The target was a bacterial DUF2018 domain-containing protein, modelled with this sequence: MMLKIDKSQGWFQKLDGGYEEIDKITKEDLLRIMEKILDSDIEMEEYNEEKIKNQAHQVVYKSIYNNLKSLKDRKEEFKDNTERLYQEQYNKYVAK

The starting design was a helical minibinder of 75 residues: SFLEESLNKMRELRDELKEAVENGEPAEKRLFIFRQAYAFIVRIKQILKEFFGPSADEEVAQVEKVLAEVFEIMN

The predicted pose of the binder on its target:
Amino acid sequence: MMLKIDKSQGWFQKLDGGYEEIDKITKEDLLRIMEKILDSDIEMEEYNEEKIKNQAHQVVYKSIYNNLKSLKDRKEEFKDNTERLYQEQYNKYVAK
Amino acid sequence: SFLEESLNKMRELRDELKEAVENGEPAEKRLFIFRQAYAFIVRIKQILKEFFGPSADEEVAQVEKVLAEVFEIMN
């Protein structure tokens, strides 16, 4: 579970499998998580206003979840576009 | 950092491709390595552009440099 809600807080999974509070997430953490979304199937707990008591953490979790969900929902679009561009290069290479 | 590791990975794929071309490896092998390099580089580039915008322009430039080198090797 890459994102989870526990103990009334949002958490993200670190590289070592441990969890850290969502408000401490860095640009590097986001890049790693986004690449992982495109490379594999990851699970993320949907934000829930009732489960996160700190409003600042709620805003951060919601923002991060929405951005990552947007990327996950467009995964097939990214794959299709990459394949199309690859095929264009392949056709040029074969045609010489 | 993840970005440094990603740059190292894409440079390793670039170098693998270059070696395959220099050694005269079959076209199928060269295209397979190219596909791996291209897919990874484009994935990182798209993430940087769509989710970090202008604040990642320097990082995008580094990624684009490697992509250009990969294309140059194939041509």

The site on the target was almost entirely helical. One stretch mixed the hydrophobic Leu30, Leu31, Met34 and Leu38 with the charged Lys27, Glu28, Arg32, Glu35 and Asp39. Another ran from Leu71, Arg74 and Phe78, past Glu83 and the aromatic Tyr86, Tyr90 and Tyr93, to Lys96 in a loop.

No experiment underlies the structures or binding outcomes described here; all are computed predictions. Each design was made from the current lead, initially the starting sequence, and compared with it.

## Design 1: R35K

In the presence of R35K, predicted binding appeared essentially unaffected. The starting binder could not be placed reliably on the target, whereas this variant could: Lys35, in helix 2, formed a salt bridge with target Glu83 and lay against Tyr86. The clearer pose brought no evident advantage, and the mutation was not kept.

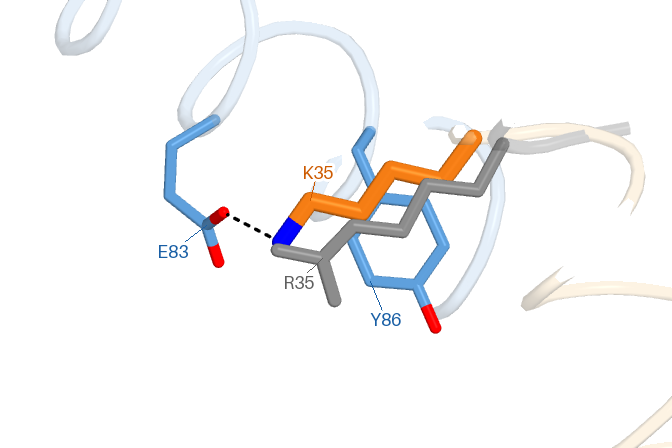
R35K is shown with the old side chain in gray, the new one in orange, and target Glu83 and Tyr86 in blue. Here and below, any dashes link polar atoms that lie close in one sampled model; a bond that most other predictions lack is treated as absent in the text.

## Design 2: R35H

Against the current lead, R35H likely tied on predicted binding. Histidine is shorter than arginine and usually neutral, but neither design had a dependable pose in which to examine that difference. Arg35 stayed.

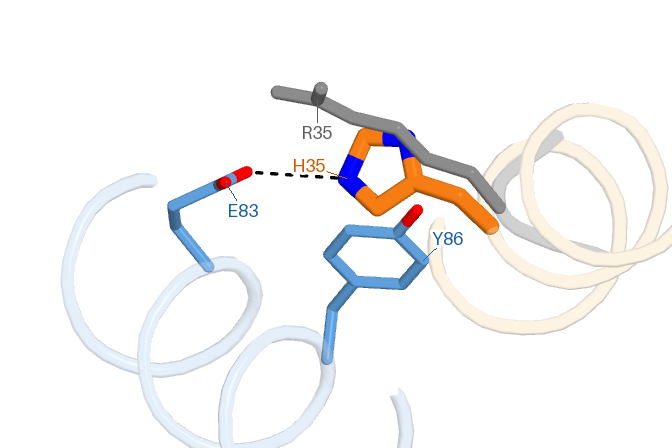
R35H is shown with target Glu83 and Tyr86.

## Design 3: F2A

Predicted affinity following F2A turned out lower. The mutation removed an aromatic ring from the start of helix 1. Lost hydrophobic surface was a plausible cause, although the placement of both binders was too uncertain to confirm it.

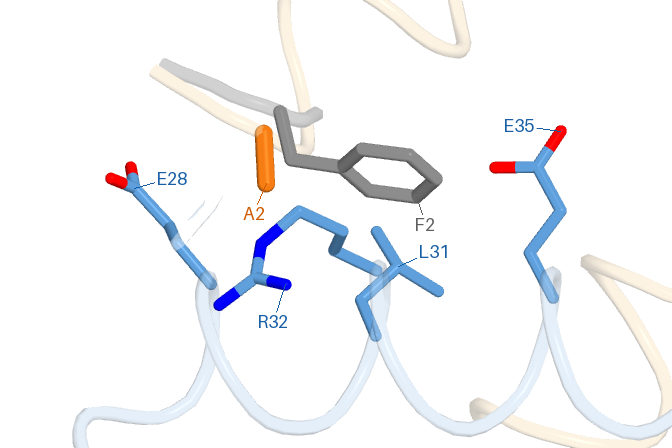
F2A is shown with target Glu28, Leu31, Arg32 and Glu35.

## Design 4: R35L

On evaluation, the R35L binder was predicted to bind more weakly than the current lead. No trustworthy contacts were available for either. Since lysine and histidine had been tolerated, position 35 may have preferred a polar side chain to a purely hydrocarbon one.

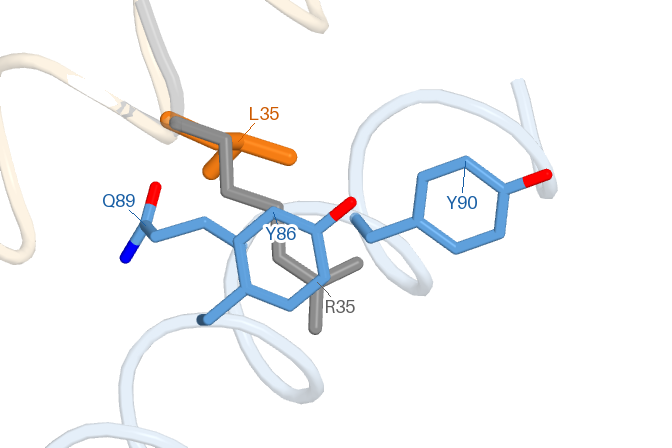
R35L is shown near target Tyr86, Gln89 and Tyr90, with the old binder superimposed on the new pose.

## Design 5: Y38R

Y38R appeared detrimental to modelled binding. It replaced an aromatic ring in helix 2 with a flexible, positively charged chain. The binding mode was unresolved before and after, so contacts could not explain the loss.

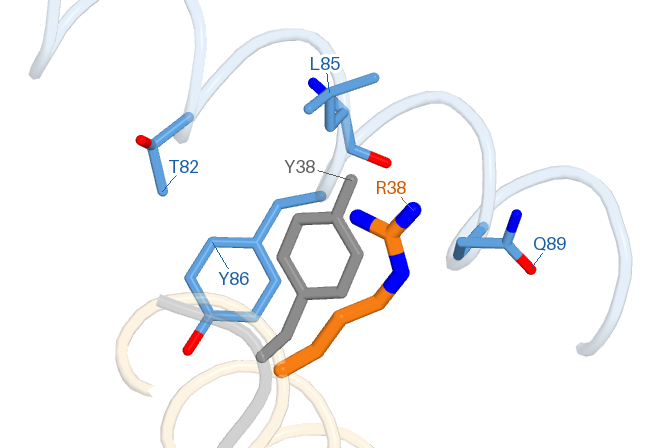
Y38R is shown with target Thr82, Leu85, Tyr86 and Gln89.

## Design 6: F51K

The sequence containing F51K was predicted to bind more loosely. A hydrophobic residue in the loop after helix 2 became a cation, and the pose remained uncertain, leaving the cause open. The starting design was still the current lead.

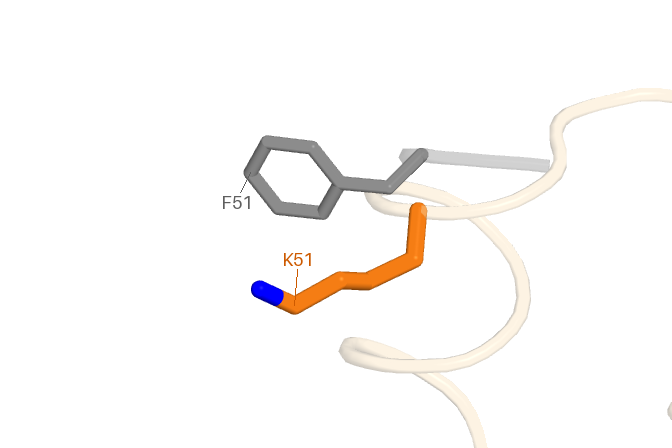
F51K is shown with the old binder superimposed on the new pose and no target residue near enough to draw.

## Design 7: F52D

In the presence of F52D, predicted binding appeared enhanced. The previously ill-defined complex took on a definite pose, with Asp52 in the binder's loop forming a salt bridge to target Lys27. A carboxylate probably suited the neighbourhood of this lysine better than a phenyl ring did. This design became the current lead.

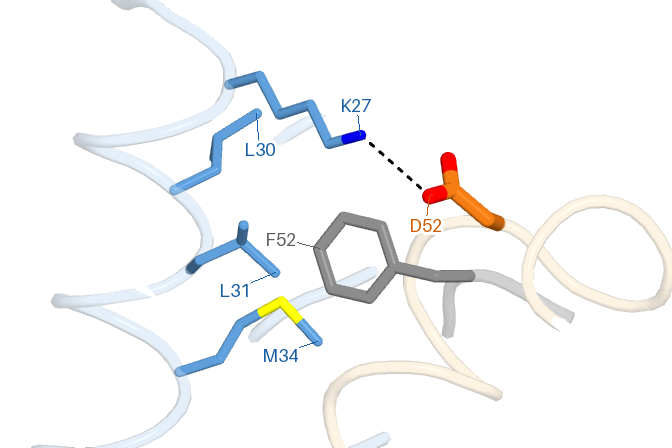
F52D is shown with target Lys27, Leu30, Leu31 and Met34.

## Design 8: F2I

Against the current lead, F2I likely lost heavily on predicted binding. Binder Phe2 had rested against target Leu31, Arg32 and Glu35 and made a backbone hydrogen bond to Glu28. With isoleucine, the pose was no longer reliable. The shorter, branched side chain presumably could not cover the same surface as the ring.

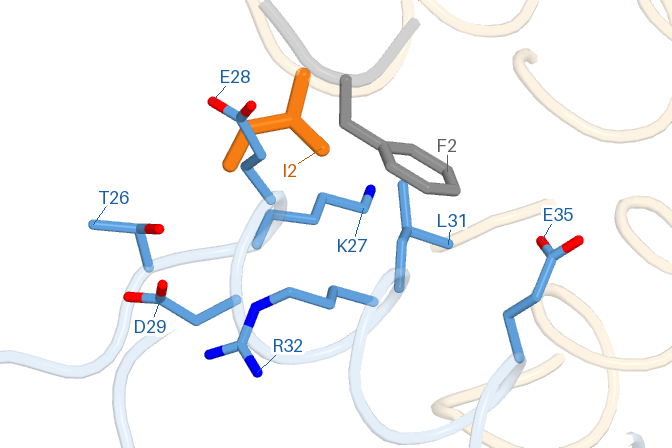
F2I is shown with target residues including Glu28, Leu31, Arg32 and Glu35.

## Design 9: E50A

Computed affinity following E50A turned out far lower. Glu50, at the end of helix 2, had touched target Leu71 and formed a salt bridge with Arg74. Alanine has neither the reach nor the charge for that role, which may explain why the variant lacked a settled pose.

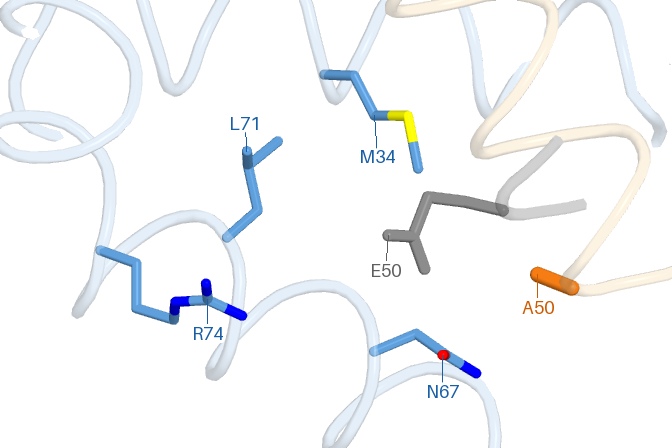
E50A is shown with target Met34, Asn67, Leu71 and Arg74.

## Design 10: I47Y

Once evaluated, the I47Y binder was expected to bind far more weakly than the current lead. Ile47, in helix 2, had nestled against target Met34, Glu35 and Leu38. The tyrosine variant could not be positioned with confidence, suggesting that this largely hydrophobic patch accommodated a bulky, hydroxyl-bearing ring poorly.

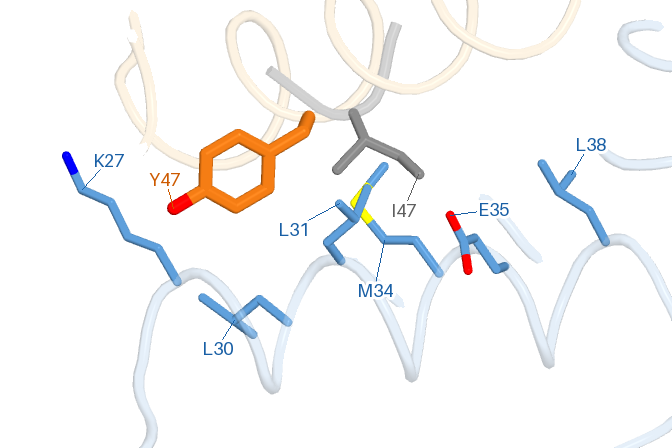
I47Y is shown with target residues including Leu31, Met34, Glu35 and Leu38.

## Design 11: F2M

F2M appeared strongly detrimental to predicted binding. The packing of binder Phe2 against target Leu31, Arg32 and Glu35 gave way to an uncertain pose. Alanine, isoleucine and methionine had now all fared worse than phenylalanine, implying that a broad, flat ring mattered beyond hydrophobicity alone.

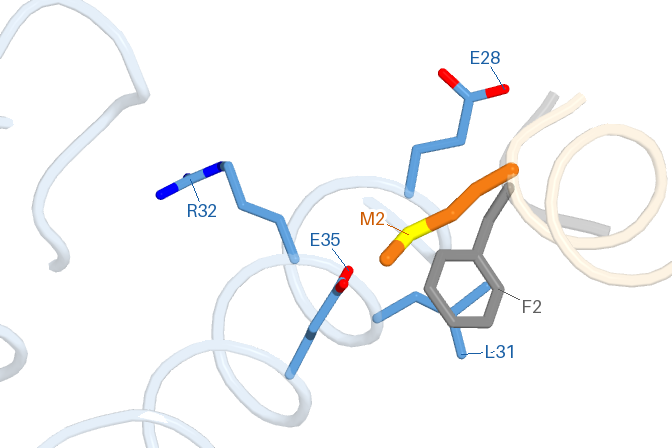
F2M is shown with target Glu28, Leu31, Arg32 and Glu35.

## Design 12: R35K

The sequence containing R35K, this time on the Asp52 background, was predicted to bind with about unchanged tightness. Lysine reproduced the arginine's salt bridge to target Glu83 and its contact with Tyr86. The two long cations seemed interchangeable here, and the current lead retained Arg35.

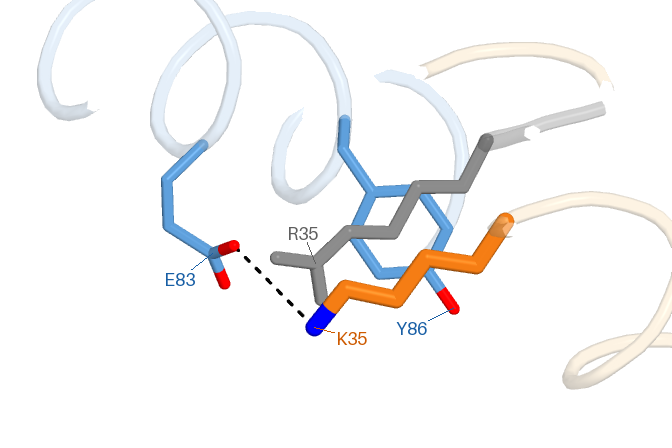
R35K is shown with target Glu83 and Tyr86.

## Design 13: F34Y

In the presence of F34Y, modelled binding appeared largely unaffected. Phe34, in helix 2, had leaned on target Gln89, and tyrosine touched Tyr86 as well. The hydroxyl was apparently accommodated, but the added contact gave no clear benefit and the mutation was not carried forward.

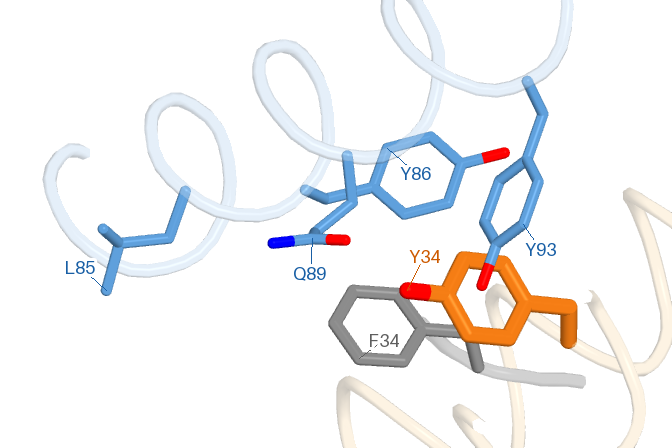
F34Y is shown with target Leu85, Tyr86, Gln89 and Tyr93.

## Design 14: R43Q

Against the current lead, R43Q likely lost by a wide margin on predicted binding. Arg43, in helix 2, had formed salt bridges with target Glu35 and Asp39 while lying against Leu38 and Asp39. Glutamine left the binder without a well-defined pose, probably because a neutral amide could not balance the acidic pair.

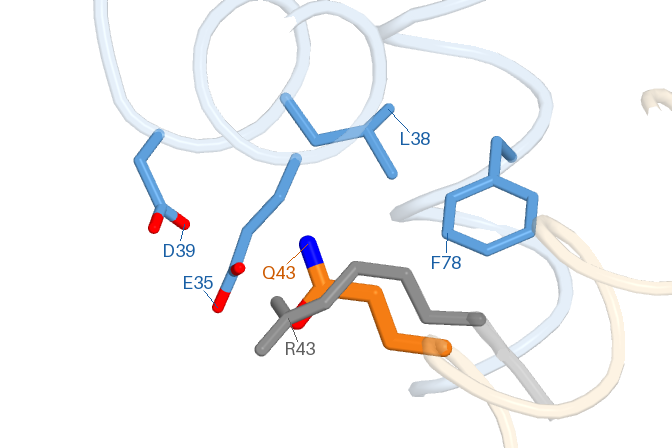
R43Q is shown with target Glu35, Leu38, Asp39 and Phe78.

## Design 15: R43K

Predicted affinity following R43K turned out higher. Lysine preserved the salt bridges to target Glu35 and Asp39 and the packing against Leu38 and Asp39, while adding close contact with Glu35 and Phe78. Its slimmer tip may have fitted better while supplying the same charge. The current lead now carried F52D+R43K.

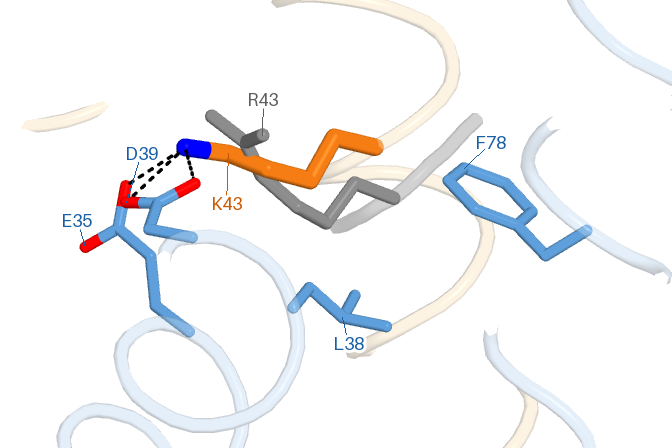
R43K is shown with target Glu35, Leu38, Asp39 and Phe78.

## Design 16: D52F

When evaluated, the D52F reversion was predicted to bind far more weakly than the current lead. Phe52 still touched target Lys27 but could not form the aspartate's salt bridge. Binder Phe51 traded its contact with Lys27 for target Asn67 and Leu71, binder Glu50 left Leu71, and binder Glu5 lost its salt bridge to target Arg32. Asp52 thus seemed to help organize the interface beyond its own position.

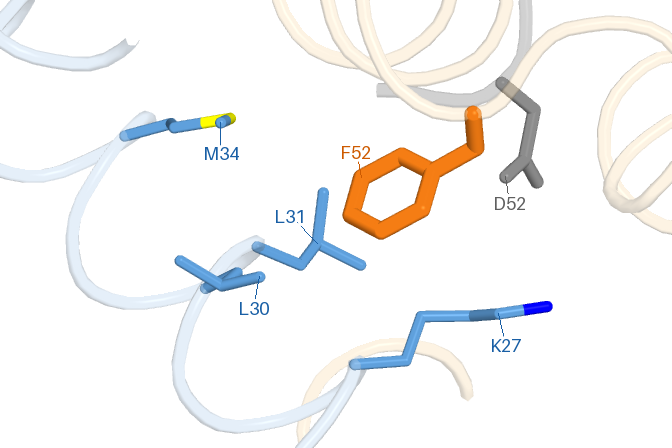
D52F is shown with target Lys27, Leu30, Leu31 and Met34.

## Design 17: K43N

K43N appeared highly detrimental to computed binding. Asparagine kept only the contact with target Leu38, giving up Phe78 and the salt bridges to Glu35 and Asp39. Elsewhere, binder Glu50 parted from target Leu71, while binder Arg30 gained packing against target Tyr93. As with glutamine, the missing positive charge was the likeliest cause.

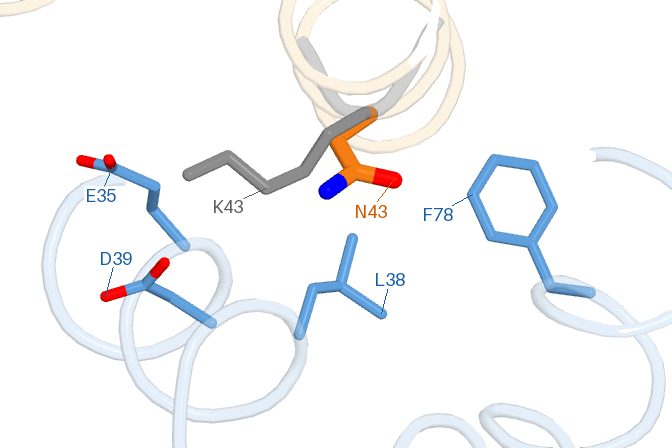
K43N is shown with target Glu35, Leu38, Asp39 and Phe78.

## Design 18: R30V

The sequence containing R30V was predicted to bind much more tightly. Arg30, in helix 2, had hydrogen-bonded to target Tyr93, whereas valine packed against it. Binder Ala27 also reached Tyr93, and binder Met74 and Asn75 gained backbone hydrogen bonds to target Lys96, although Lys43 lost contact with target Phe78. A compact nonpolar side chain plausibly let this end of the binder settle closer to the target. R30V was added to the current lead.

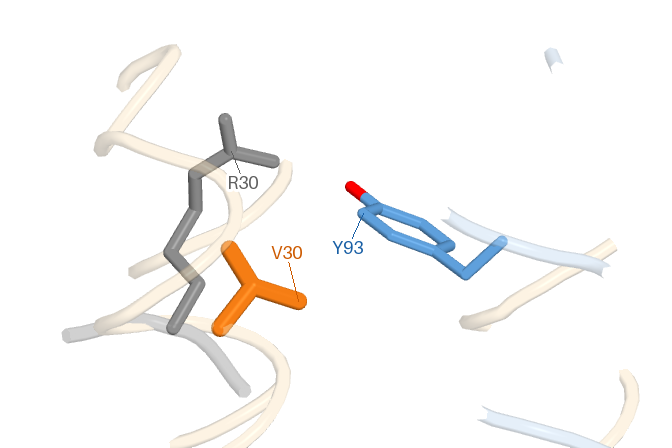
R30V is shown with target Tyr93.

## Design 19: K43I

In the presence of K43I, predicted binding appeared greatly diminished. The salt bridges to target Glu35 and Asp39 disappeared and the binder moved, placing Ile43 against target Met34, Ser70 and Leu71. Binder Phe2 lost its hydrogen bond to target Glu28 and its packing against Arg32 and Glu35. New contacts, from binder Phe2 and Ile47 to target Lys27 and from binder Phe40 to target Leu31, evidently did not compensate. A cation at position 43 probably helped hold the helices in register.

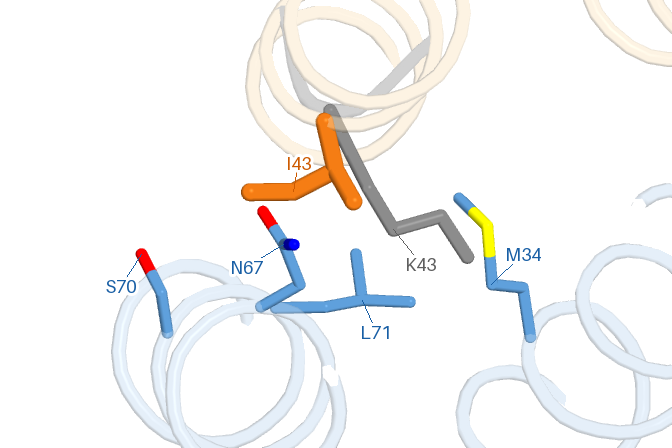
K43I is shown near target Met34, Asn67, Ser70 and Leu71, with the old binder superimposed on the new pose.

## The resulting interface

The best design of the series carried R30V+R43K+F52D and was predicted to bind far better than the starting design.

Its sequence was: SFLEESLNKMRELRDELKEAVENGEPAEKVLFIFRQAYAFIVKIKQILKEFDGPSADEEVAQVEKVLAEVFEIMN

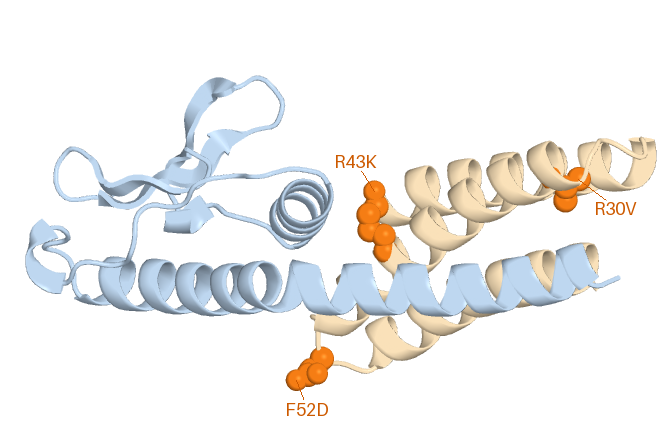
The whole final complex is shown with the target in pale blue, the binder in pale orange, and the side chains changed by R30V+R43K+F52D as orange spheres.

Helix 2 carried most of this confidently modelled interface, and the predictions favored matching the target's charges along it. Position 43 needed a cation facing target Glu35 and Asp39, preferably lysine, and position 50 favored glutamate opposite target Arg74. Position 35, near target Glu83, accepted arginine, lysine or histidine. In the following loop, aspartate was preferred to phenylalanine at position 52, although in the final model the salt bridge to target Lys27 came from binder Glu59 instead.

Among nonpolar contacts, the predictions favored particular shapes: a phenylalanine ring at binder position 2 over target Leu31 and Arg32, isoleucine at 47 against target Met34 and Leu38, and a compact valine at 30 against target Tyr93. Either phenylalanine or tyrosine served at 34. Aromatic residues also seemed worth keeping at 38, which in the final model met target Thr82 and Leu85, and at 51, which met target Lys27, Leu30, Leu31 and Met34.

The changes to avoid, by these predictions, were removing the charge at binder positions 43, 50 or 52, replacing Phe2 with an aliphatic residue, enlarging Ile47 to tyrosine, placing leucine at 35, and putting a long cation at 30, 38 or 51. The favored binder met the target's charged groups with opposite charges and its hydrophobic patches with side chains of fitting size and shape.